The target is holo-[acyl-carrier-protein] synthase from Paenibacillaceae. The site is a largely helical patch, with neighbouring loop and strand residues, that mixes nonpolar and charged side chains.

Target sequence: MIIGIGLDVVEMERMARLLAGDTGRKFAERVLTAAELVHYAGMQPRRAVEFAAGRFAAKEAVVKAFGCGIGATVGFRDIELLPDPSGRPMCRLGADAWERLGLPEAGHSIHVAITHERKLAAATAIVETVNAG

Starting antibody Fv: VH: EVQLQQSGPELVQPGASVKISCKTSGYTGTLQLIHWVKQSHGKSLEWIGGIVQALGAKSYKQSFKDKATLTVDKSSSTAYMELNSLTSEDSAVYYCATTSFEYWGQGTLVTVSA VL: DILLTQSPAILSVSPGERVSFSCRASQSINDDLHWFQQRINGSPRLLIEYASERASGIPSRFSGSGSGTDFTLTINSVESEDIADYYCQQTLVISYTFGSGTKLEIK

Folding the sequences together gives this model.
């Protein structure tokens, strides 16, 4: 059963300006997990902007699907999006965030899709309950 | 010019630990990433993990999470990798490399004696 | 992990010949595929990044092509100094992976 859906869109030029400025390092630190940040740091600048924009949009979409915003219940770094073996973004939510949401991880599935064009990054998220078995 | 200087060869006994250093000079980027790579004799290269020197953020290949520990000393521009509980399978040359793998250290030979 | 399969394991060619190295990914990695050269007793040296972009200082006889799952490194006219092992690497997915390598020998 689907319990939520979220969508977010991020302007590439705005993201590029945020990352290029004096506070770009701090912005990346707030938004990206350690594993995401290692990956981000190794990218060429144009690819890094796409990655950061996609992850930002996806994390916003995830919290919208849960019916909340980025904040004390679910922060940016509670959400980790890394490719699965098929290359699709796999979303993992930290155990403490599941606890603060009052939801069991084992009974839920988070699905995320990310796309980007020259001007925009967009992401959608679906949260559903799953039956054991 | 960017240079990575690694510590010298290590001959160690099984069960011991070893700590390899990688000192960077000539790098001017804001987010310096140091990768660590293993190469066993006659075999391919295996990514161990990476650490963002300015931030200390790090990520490991799953098979190395309990084997390797990455750290940095920002004041000396030196990254470190510690390998624990050494076995003969850990005998290899270990490299450090920069951000896009564009510069590599000379390698550090670790030999775990029987 | 993304498996990178390199073939053949050994290439044996004469000086001046054109040679191609194959790298096949177990899933699409877009163009996040890089090529390295390693001479005997040497460190790896970046040749090609993002499938086709020659790294700084790399001779024009080296070129790369491909996207998705199938990638090729080409040396247009092999020189004796090109004797080495050649590796491909993907950086689309953490953990990063390297191919098994192809050894280039000169007859």
């Amino acid at each position: 059963m689907i319990i939520g859906i979220g969508l977010d869109v991020v302007e590439m030029e705005r993201m590029a300006r945020l990352l290029a400025g004096d506070t770009g390092r701090k912005f990346a630190e707030r938004v990206l997990t350690a594993a995401e940040l290692v990956h981000y740091a190794g990218m060429q600048p144009r690819r890094a902007v796409e990655f950061a924009a996609g992850r930002f949009a996806a994390k916003e979409a995830v919290v919208k699907a849960f019916g909340c915003g980025i904040g004390a219940t679910v922060g940016f770094r509670d959400i980790e999006l890394l490719p699965d073996p098929s290359g699709r973004p796999m979303c993992r939510l930290g155990a403490d965030a599941w606890e603060r949401l009052g939801l069991p991880e084992a009974g839920h599935s988070i699905h995320v899709a990310i796309t980007h064009e020259r001007k925009l990054a967009a992401a959608t998220a679906i949260v559903e309950t799953v039956n054991a078995g | 010019e960017v240079q990575l200087q690694q510590s010298g060869p290590e001959l160690v006994q099984p069960g011991a630990s070893v700590k390899i250093s990688c000192k960077t000079s000539g790098y001017t980027g804001t987010l310096q990433l140091i990768h660590w790579v293993k190469q066993s004799h006659g075999k391919s290269l295996e990514w161990i993990g990476g650490i963002v020197q300015a931030l200390g953020a790090k990520s490991y290949k799953q098979s190395f999470k309990d084997k390797a520990t990455l750290t940095v000393d920002k004041s000396s521009s030196t990254a470190y990798m510690e390998l624990n509980s050494l076995t003969s399978e850990d005998s290899a040359v270990y490299y450090c490399a920069t951000t896009s793998f564009e510069y590599w250290g000379q390698g550090t030979l670790v030999t775990v004696s029987a | 992990d993304i498996l990178l399969t390199q073939s053949p394991a050994i290439l044996s060619v004469s000086p001046g010949e054109r040679v191609s190295f194959s790298c096949r990914a177990s899933q699409s990695i877009n163009d996040d595929l890089h090529w390295f050269q390693q001479r005997i007793n040497g460190s790896p040296r970046l040749l090609i990044e993002y499938a086709s972009e020659r790294a700084s200082g790399i001779p024009s006889r080296f070129s790369g092509s491909g996207s998705g799952t199938d990638f090729t490194l080409t040396i247009n006219s092999v020189e004796s100094e090109d004797i080495a092992d050649y590796y491909c690497q993907q950086t689309l997915v953490i953990s990063y992976t390297f191919g098994s390598g192809t050894k280039l020998e000169i007859k």

Every verdict on binding, like every structure, is computed rather than measured. HC and LC mark the binder's heavy and light chains, each numbered sequentially. At the start, the HC covers the nonpolar surface around target V38, while the LC meets target H39, Q44, R47 and the stretch from P83 to S86. Each trial modifies the parent, the best design so far.

Trial 1. What would you expect from HC T to N at position 99 with LC I to L at position 94?

Result: Expect much stronger binding. In CDR-H3, HC T99 only grazes target A41 and G42, whereas asparagine's longer amide side chain hydrogen-bonds to the A41 backbone. LC L94 sits more loosely against target H39 than isoleucine does, and target Q44 switches partners from LC E53 to E49. The backbone bond plausibly helps, though neither substitution is tested alone. Both carry forward.

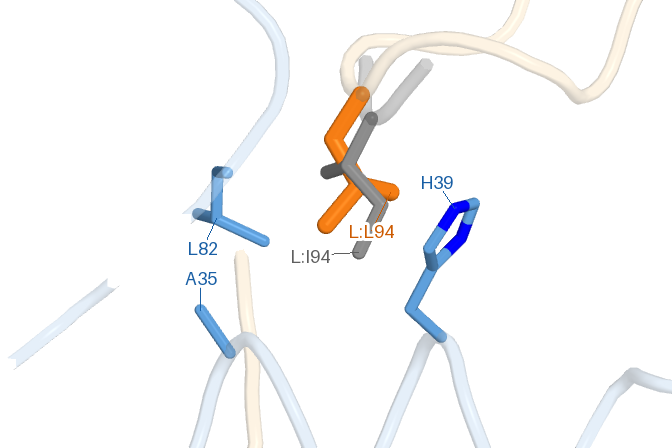
LC I to L at position 94, with the old side chain gray, the new one orange, and target A35, H39 and L82 blue. Each close-up shows one of several predicted models, with close polar atoms joined by dashes; the text goes by what most predictions agree on, which may be fewer bonds.

Trial 2. Take LC Y to A at position 50, E to W at 53, L to N at 92 and L to R at 94. Which bin fits: stronger binder, weaker binder, or no change?

Result: A much weaker binder, by prediction. In CDR-L2, LC Y50 lies against target Q44 and R47, and alanine loses that contact, presumably for lack of reach. LC W53 finds no lasting partner, N92 loses the backbone hydrogen bond to target H39, and LC R94 only brushes the surface. The parent stays.

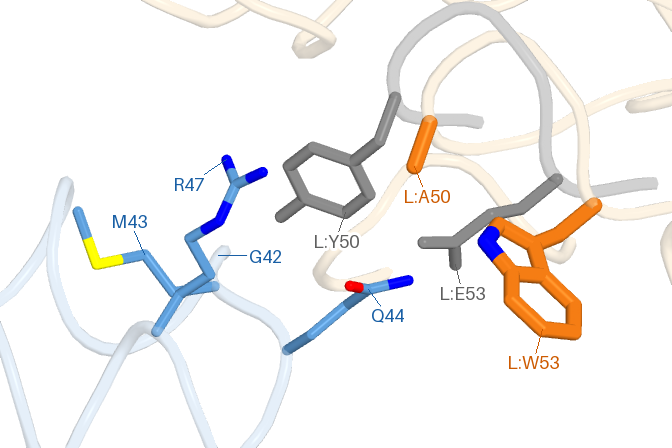
LC Y to A at position 50 and E to W at 53, with target G42, M43, Q44 and R47.

Trial 3. Following HC L to A at position 55, HC K to T at 58 and LC E to Q at 53, how does binding compare with the parent's?

Result: It is predicted to be better. Neutral LC Q53 hydrogen-bonds to target Q44, taking over from LC E49. In CDR-H2, the smaller HC A55 keeps target E29 but releases L37, which now meets HC V52. HC position 58 remains peripheral. Credit cannot be divided, and all three substitutions carry forward.

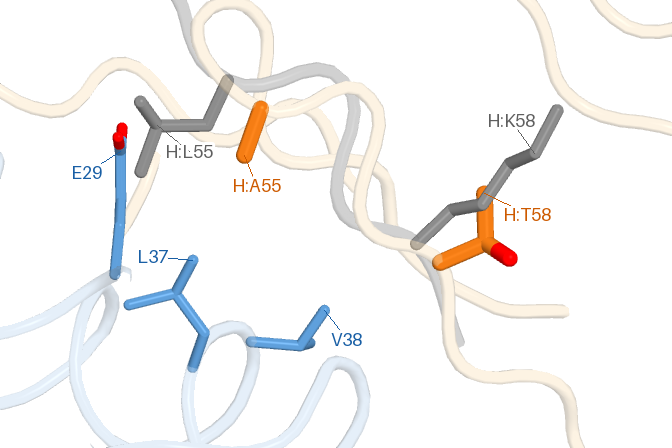
HC L to A at position 55 and K to T at 58, with target E29, L37 and V38.

Trial 4. What is the expected affinity change for HC L to N at position 33, A to Q at 55 and N to I at 99, plus LC L to T at 92?

Result: A large predicted decrease. The variant cannot be placed reliably on the target, so its contacts are unknown. In the parent, HC L33 covers nonpolar target V38 and A41, probably a poor setting for asparagine, and isoleucine cannot make the side-chain hydrogen bond of HC N99. The parent stays.

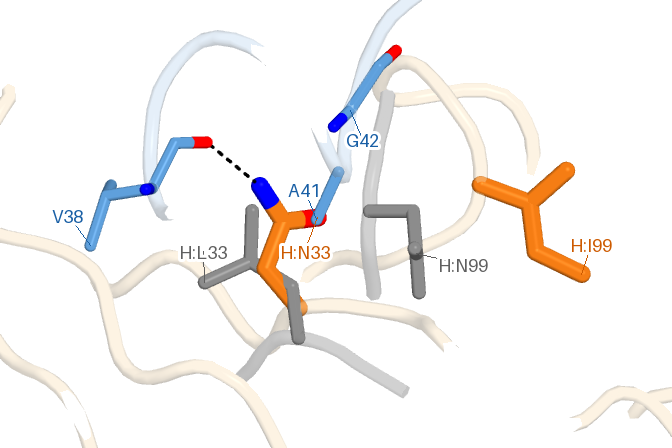
HC L to N at position 33 and N to I at 99, with target V38, A41 and G42.

Trial 5. What would you expect from HC S to W at position 59 with LC D to Q at 32?

Result: Expect weaker binding. Tryptophan rests on target A35 and V38 just as serine does, and LC position 32 still only skims target R47. The contacts do not explain the decline. Neither substitution is kept.

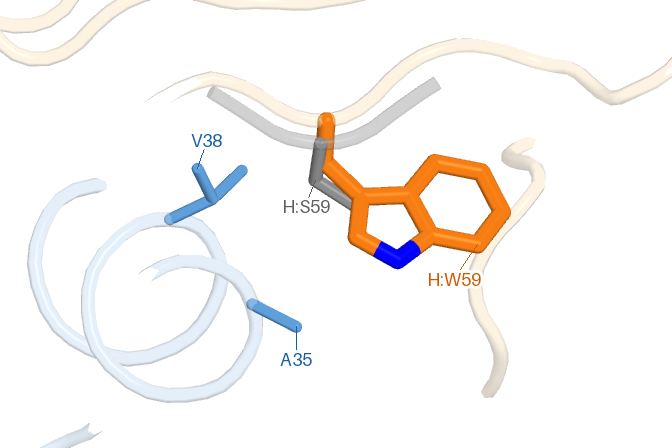
HC S to W at position 59, with target A35 and V38.

Trial 6. Where does HC V to N at position 52 with LC Q to H at 27 belong: stronger binder, weaker binder, or no change?

Result: A weaker binder, as modelled. HC V52 nestles against target L37 and V38; asparagine trades this for a hydrogen bond to target E29. LC H27 touches target P85 without glutamine's bond to its backbone, and LC L92 loses its bond to target H39. The new contacts apparently fail to repay these losses. The parent stays.

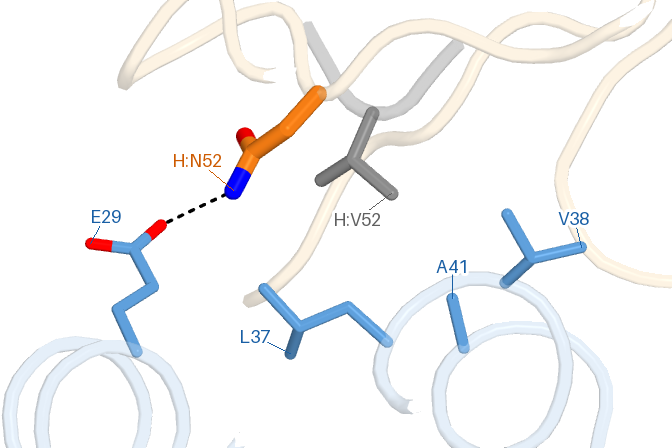
HC V to N at position 52, with target E29, L37, V38 and A41.

Trial 7. Following HC G to A at position 29 and A to S at 54, plus LC D to V at 32 and L to H at 92, how does the binder compare?

Result: It is predicted to bind better than the parent. HC A54 leans on target R25, whereas serine offers a hydroxyl to the carboxylate of target E29. HC L31 gains contact with target E29 and L37, and LC V93 with target P83. HC A29 stays off the interface, LC V32 remains marginal, and LC H92 preserves the backbone bond to target H39. Serine is a plausible but unisolated contributor. All four carry forward.

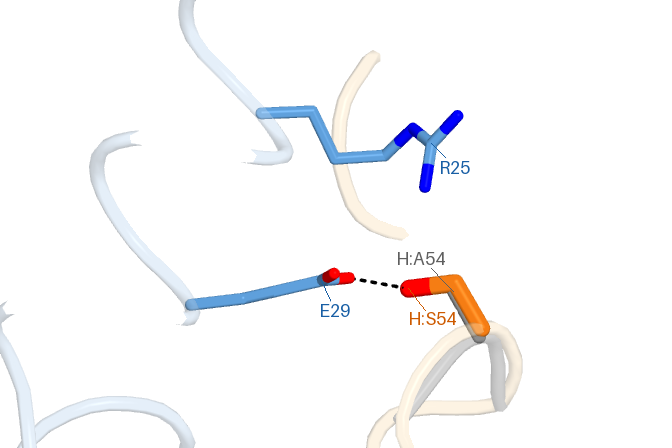
HC A to S at position 54, with target R25 and E29.

Trial 8. What affinity change is expected for HC T to V at position 30, HC Q to V at 53 and LC S to P at 95?

Result: None to speak of is predicted. Valine, shaped much like threonine, keeps the CDR-H1 contact with target R25, suggesting the hydroxyl is dispensable. The other two positions have no persistent target partner. The parent stays.

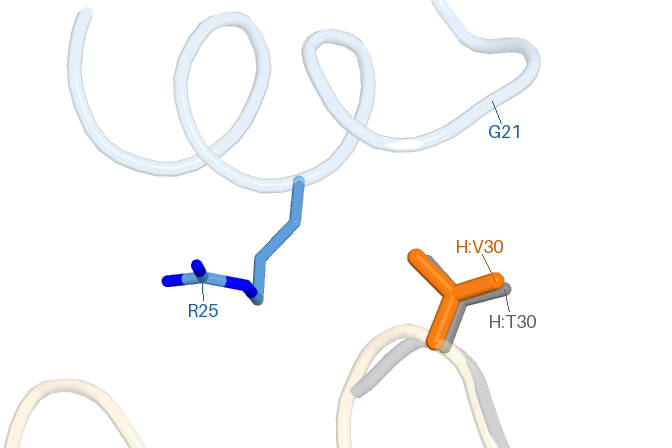
HC T to V at position 30, with target G21 and R25.

Trial 9. What would you expect from HC L to Y at position 33, plus LC D to K at 31, V to W at 93 and L to S at 94?

Result: Expect much weaker binding. No dependable bound arrangement emerges, so explanations rest on the parent. Lysine puts a positive charge where LC D31 forms a salt bridge with target R47. The bulkier HC Y33 and LC W93 may crowd target V38 and P83 respectively, while LC S94 offers less surface to target A35 and H39. None is kept.

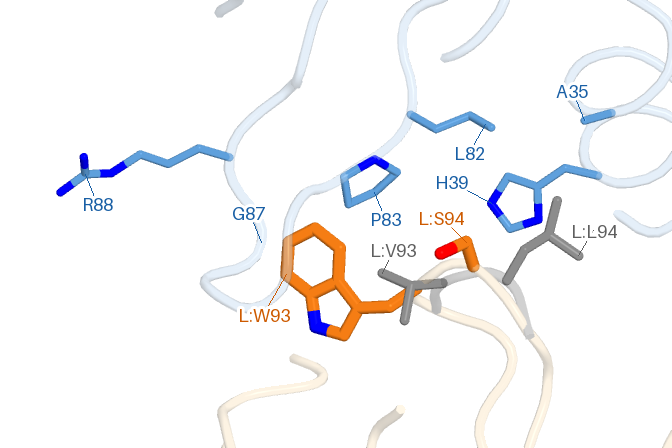
LC L to S at position 94 and V to W at 93, overlaid on the parent's pose, with target A35, H39, L82 and P83.

Trial 10. Consider HC A to S at position 55, LC Q to R at 53 and LC H to F at 92: stronger binder, weaker binder, or no change?

Result: Essentially no predicted change. HC S55 still meets target E29, and LC R53 hydrogen-bonds to target Q44 as glutamine does. LC F92 retains the bond to target H39, which uses the binder's backbone. The parent stays.

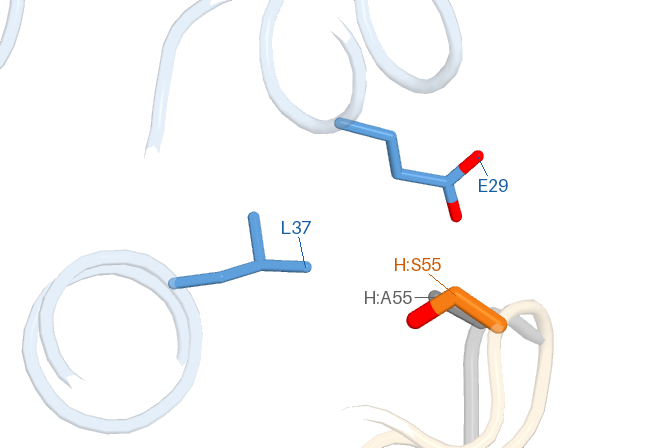
HC A to S at position 55, with target E29 and L37.

Trial 11. Following HC G to E at position 56, HC F to S at 101 and LC I to V at 29, how does binding compare?

Result: It is predicted to be comparable. All three lie in CDRs, but none engages the target before or after, which probably explains the tolerance. The parent stays.

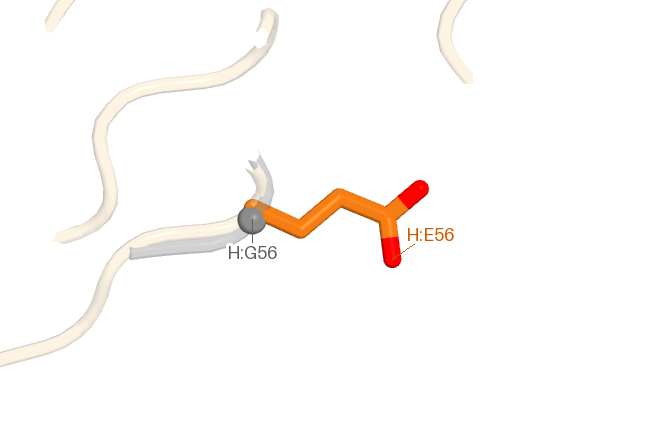
HC G to E at position 56, with no target residue near enough to draw.

Trial 12. What is the expected affinity change for HC Q to I at position 53, LC I to V at 29 and LC N to G at 30?

Result: Little or none is expected. Old and new residues alike lack sustained target contact, and HC L31 slips off target A41 at no evident cost. The parent stays.

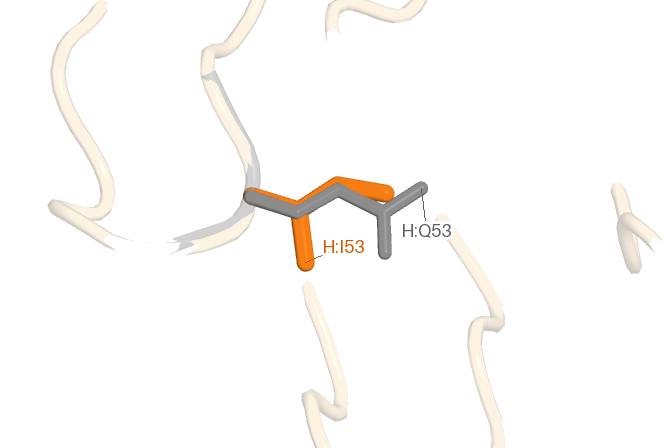
HC Q to I at position 53, with no target residue in drawing range.

Trial 13. What would you expect from HC A to L at position 57, LC Y to E at 50 and LC Y to F at 96?

Result: Expect weaker binding. LC E50 gains a salt bridge to target R47 but surrenders tyrosine's packing and its bond to the target Q44 backbone. Lacking a hydroxyl, LC F96 loses the bond to target H39 and settles against V38. HC L57 still touches target A34, while HC V52 and S59 leave target V38. One added charge pair seemingly cannot offset all this. The parent stays.

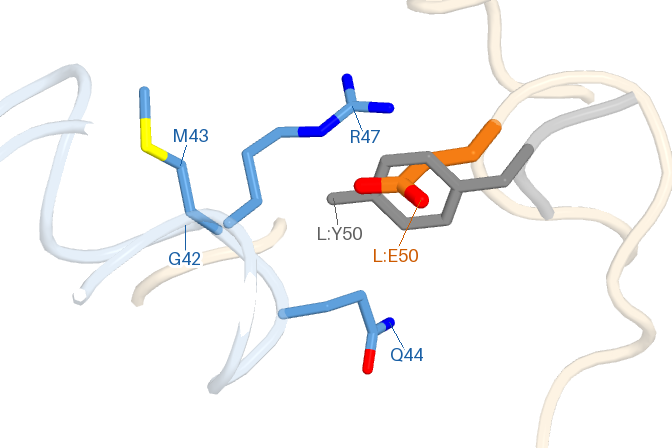
LC Y to E at position 50, with target G42, M43, Q44 and R47.

Trial 14. How would you sort HC T to V at position 30, A to S at 55 and G to E at 56, plus LC H to F at 92: stronger, weaker, or no change?

Result: No appreciable change in modelled binding. HC V30 and S55 keep target R25 and E29 respectively, and HC E56 stays clear. LC F92 exchanges the bond to target H39 for contact with G87, and LC Q27 loses its bond to target P85, so neither bond appears indispensable here. The parent stays.

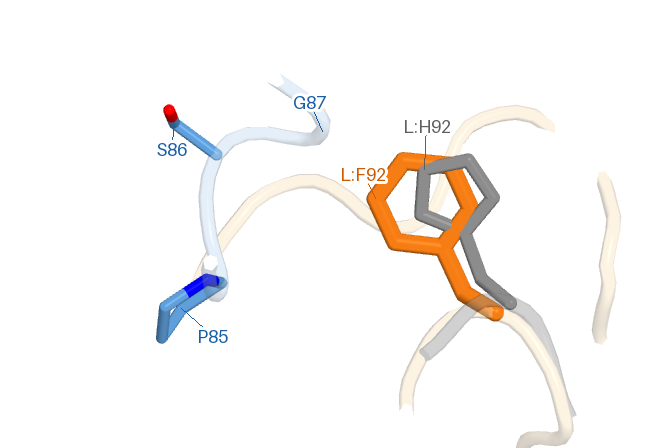
LC H to F at position 92, with target P85, S86 and G87.

Trial 15. Following HC T to V at position 30 and Q to V at 53, plus LC I to V at 29 and H to F at 92, how does the binder compare?

Result: It is predicted to bind comparably. LC F92 keeps the bond to target H39 and also reaches G87, while HC L31 leaves target A41. HC V30 still meets target R25, and the other substitutions stay off the interface. The parent stays.

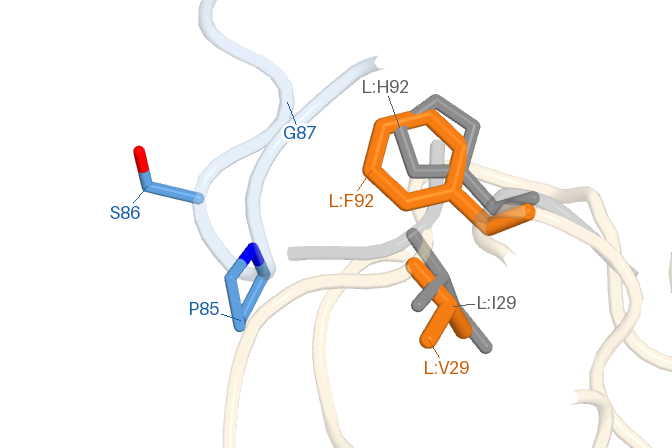
LC H to F at position 92 and I to V at 29, with target P85, S86 and G87.

The best design combines the substitutions of trials 1, 3 and 7. Its interface is confidently modelled, and its predicted binding far exceeds the starting design's.

Final sequence: VH: EVQLQQSGPELVQPGASVKISCKTSGYTATLQLIHWVKQSHGKSLEWIGGIVQSAGATSYKQSFKDKATLTVDKSSSTAYMELNSLTSEDSAVYYCATNSFEYWGQGTLVTVSA VL: DILLTQSPAILSVSPGERVSFSCRASQSINDVLHWFQQRINGSPRLLIEYASQRASGIPSRFSGSGSGTDFTLTINSVESEDIADYYCQQTHVLSYTFGSGTKLEIK

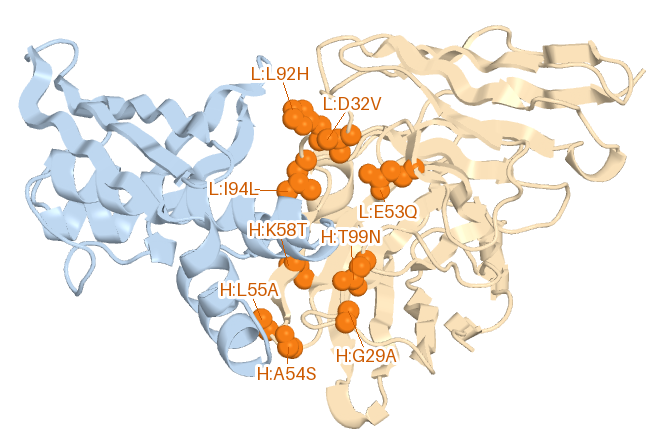
The final complex, with the target pale blue, the binder pale orange, and side chains that differ from the start as orange spheres.

The predictions favor nonpolar HC L31, L33 and V52 over target L37, V38 and A41, bordered by hydrogen-bond donors: HC N99 for the target A41 backbone and HC S54 for target E29. HC positions 55, 57 and 59 are small in the best design. On the LC, they favor acidic D31 opposite target R47, tyrosines at 50 and 96 that both pack and hydrogen-bond, and a donor such as glutamine or arginine at 53 for target Q44. LC V93 and L94 supply modest nonpolar contacts, and LC position 92 accepts histidine or phenylalanine.

They disfavor polar replacements at HC 33 and 52, a positive charge at LC 31, loss of either tyrosine, and large aromatics at HC 33 or 59 and LC 53 or 93. Because substitutions always come in groups, each preference remains an inference.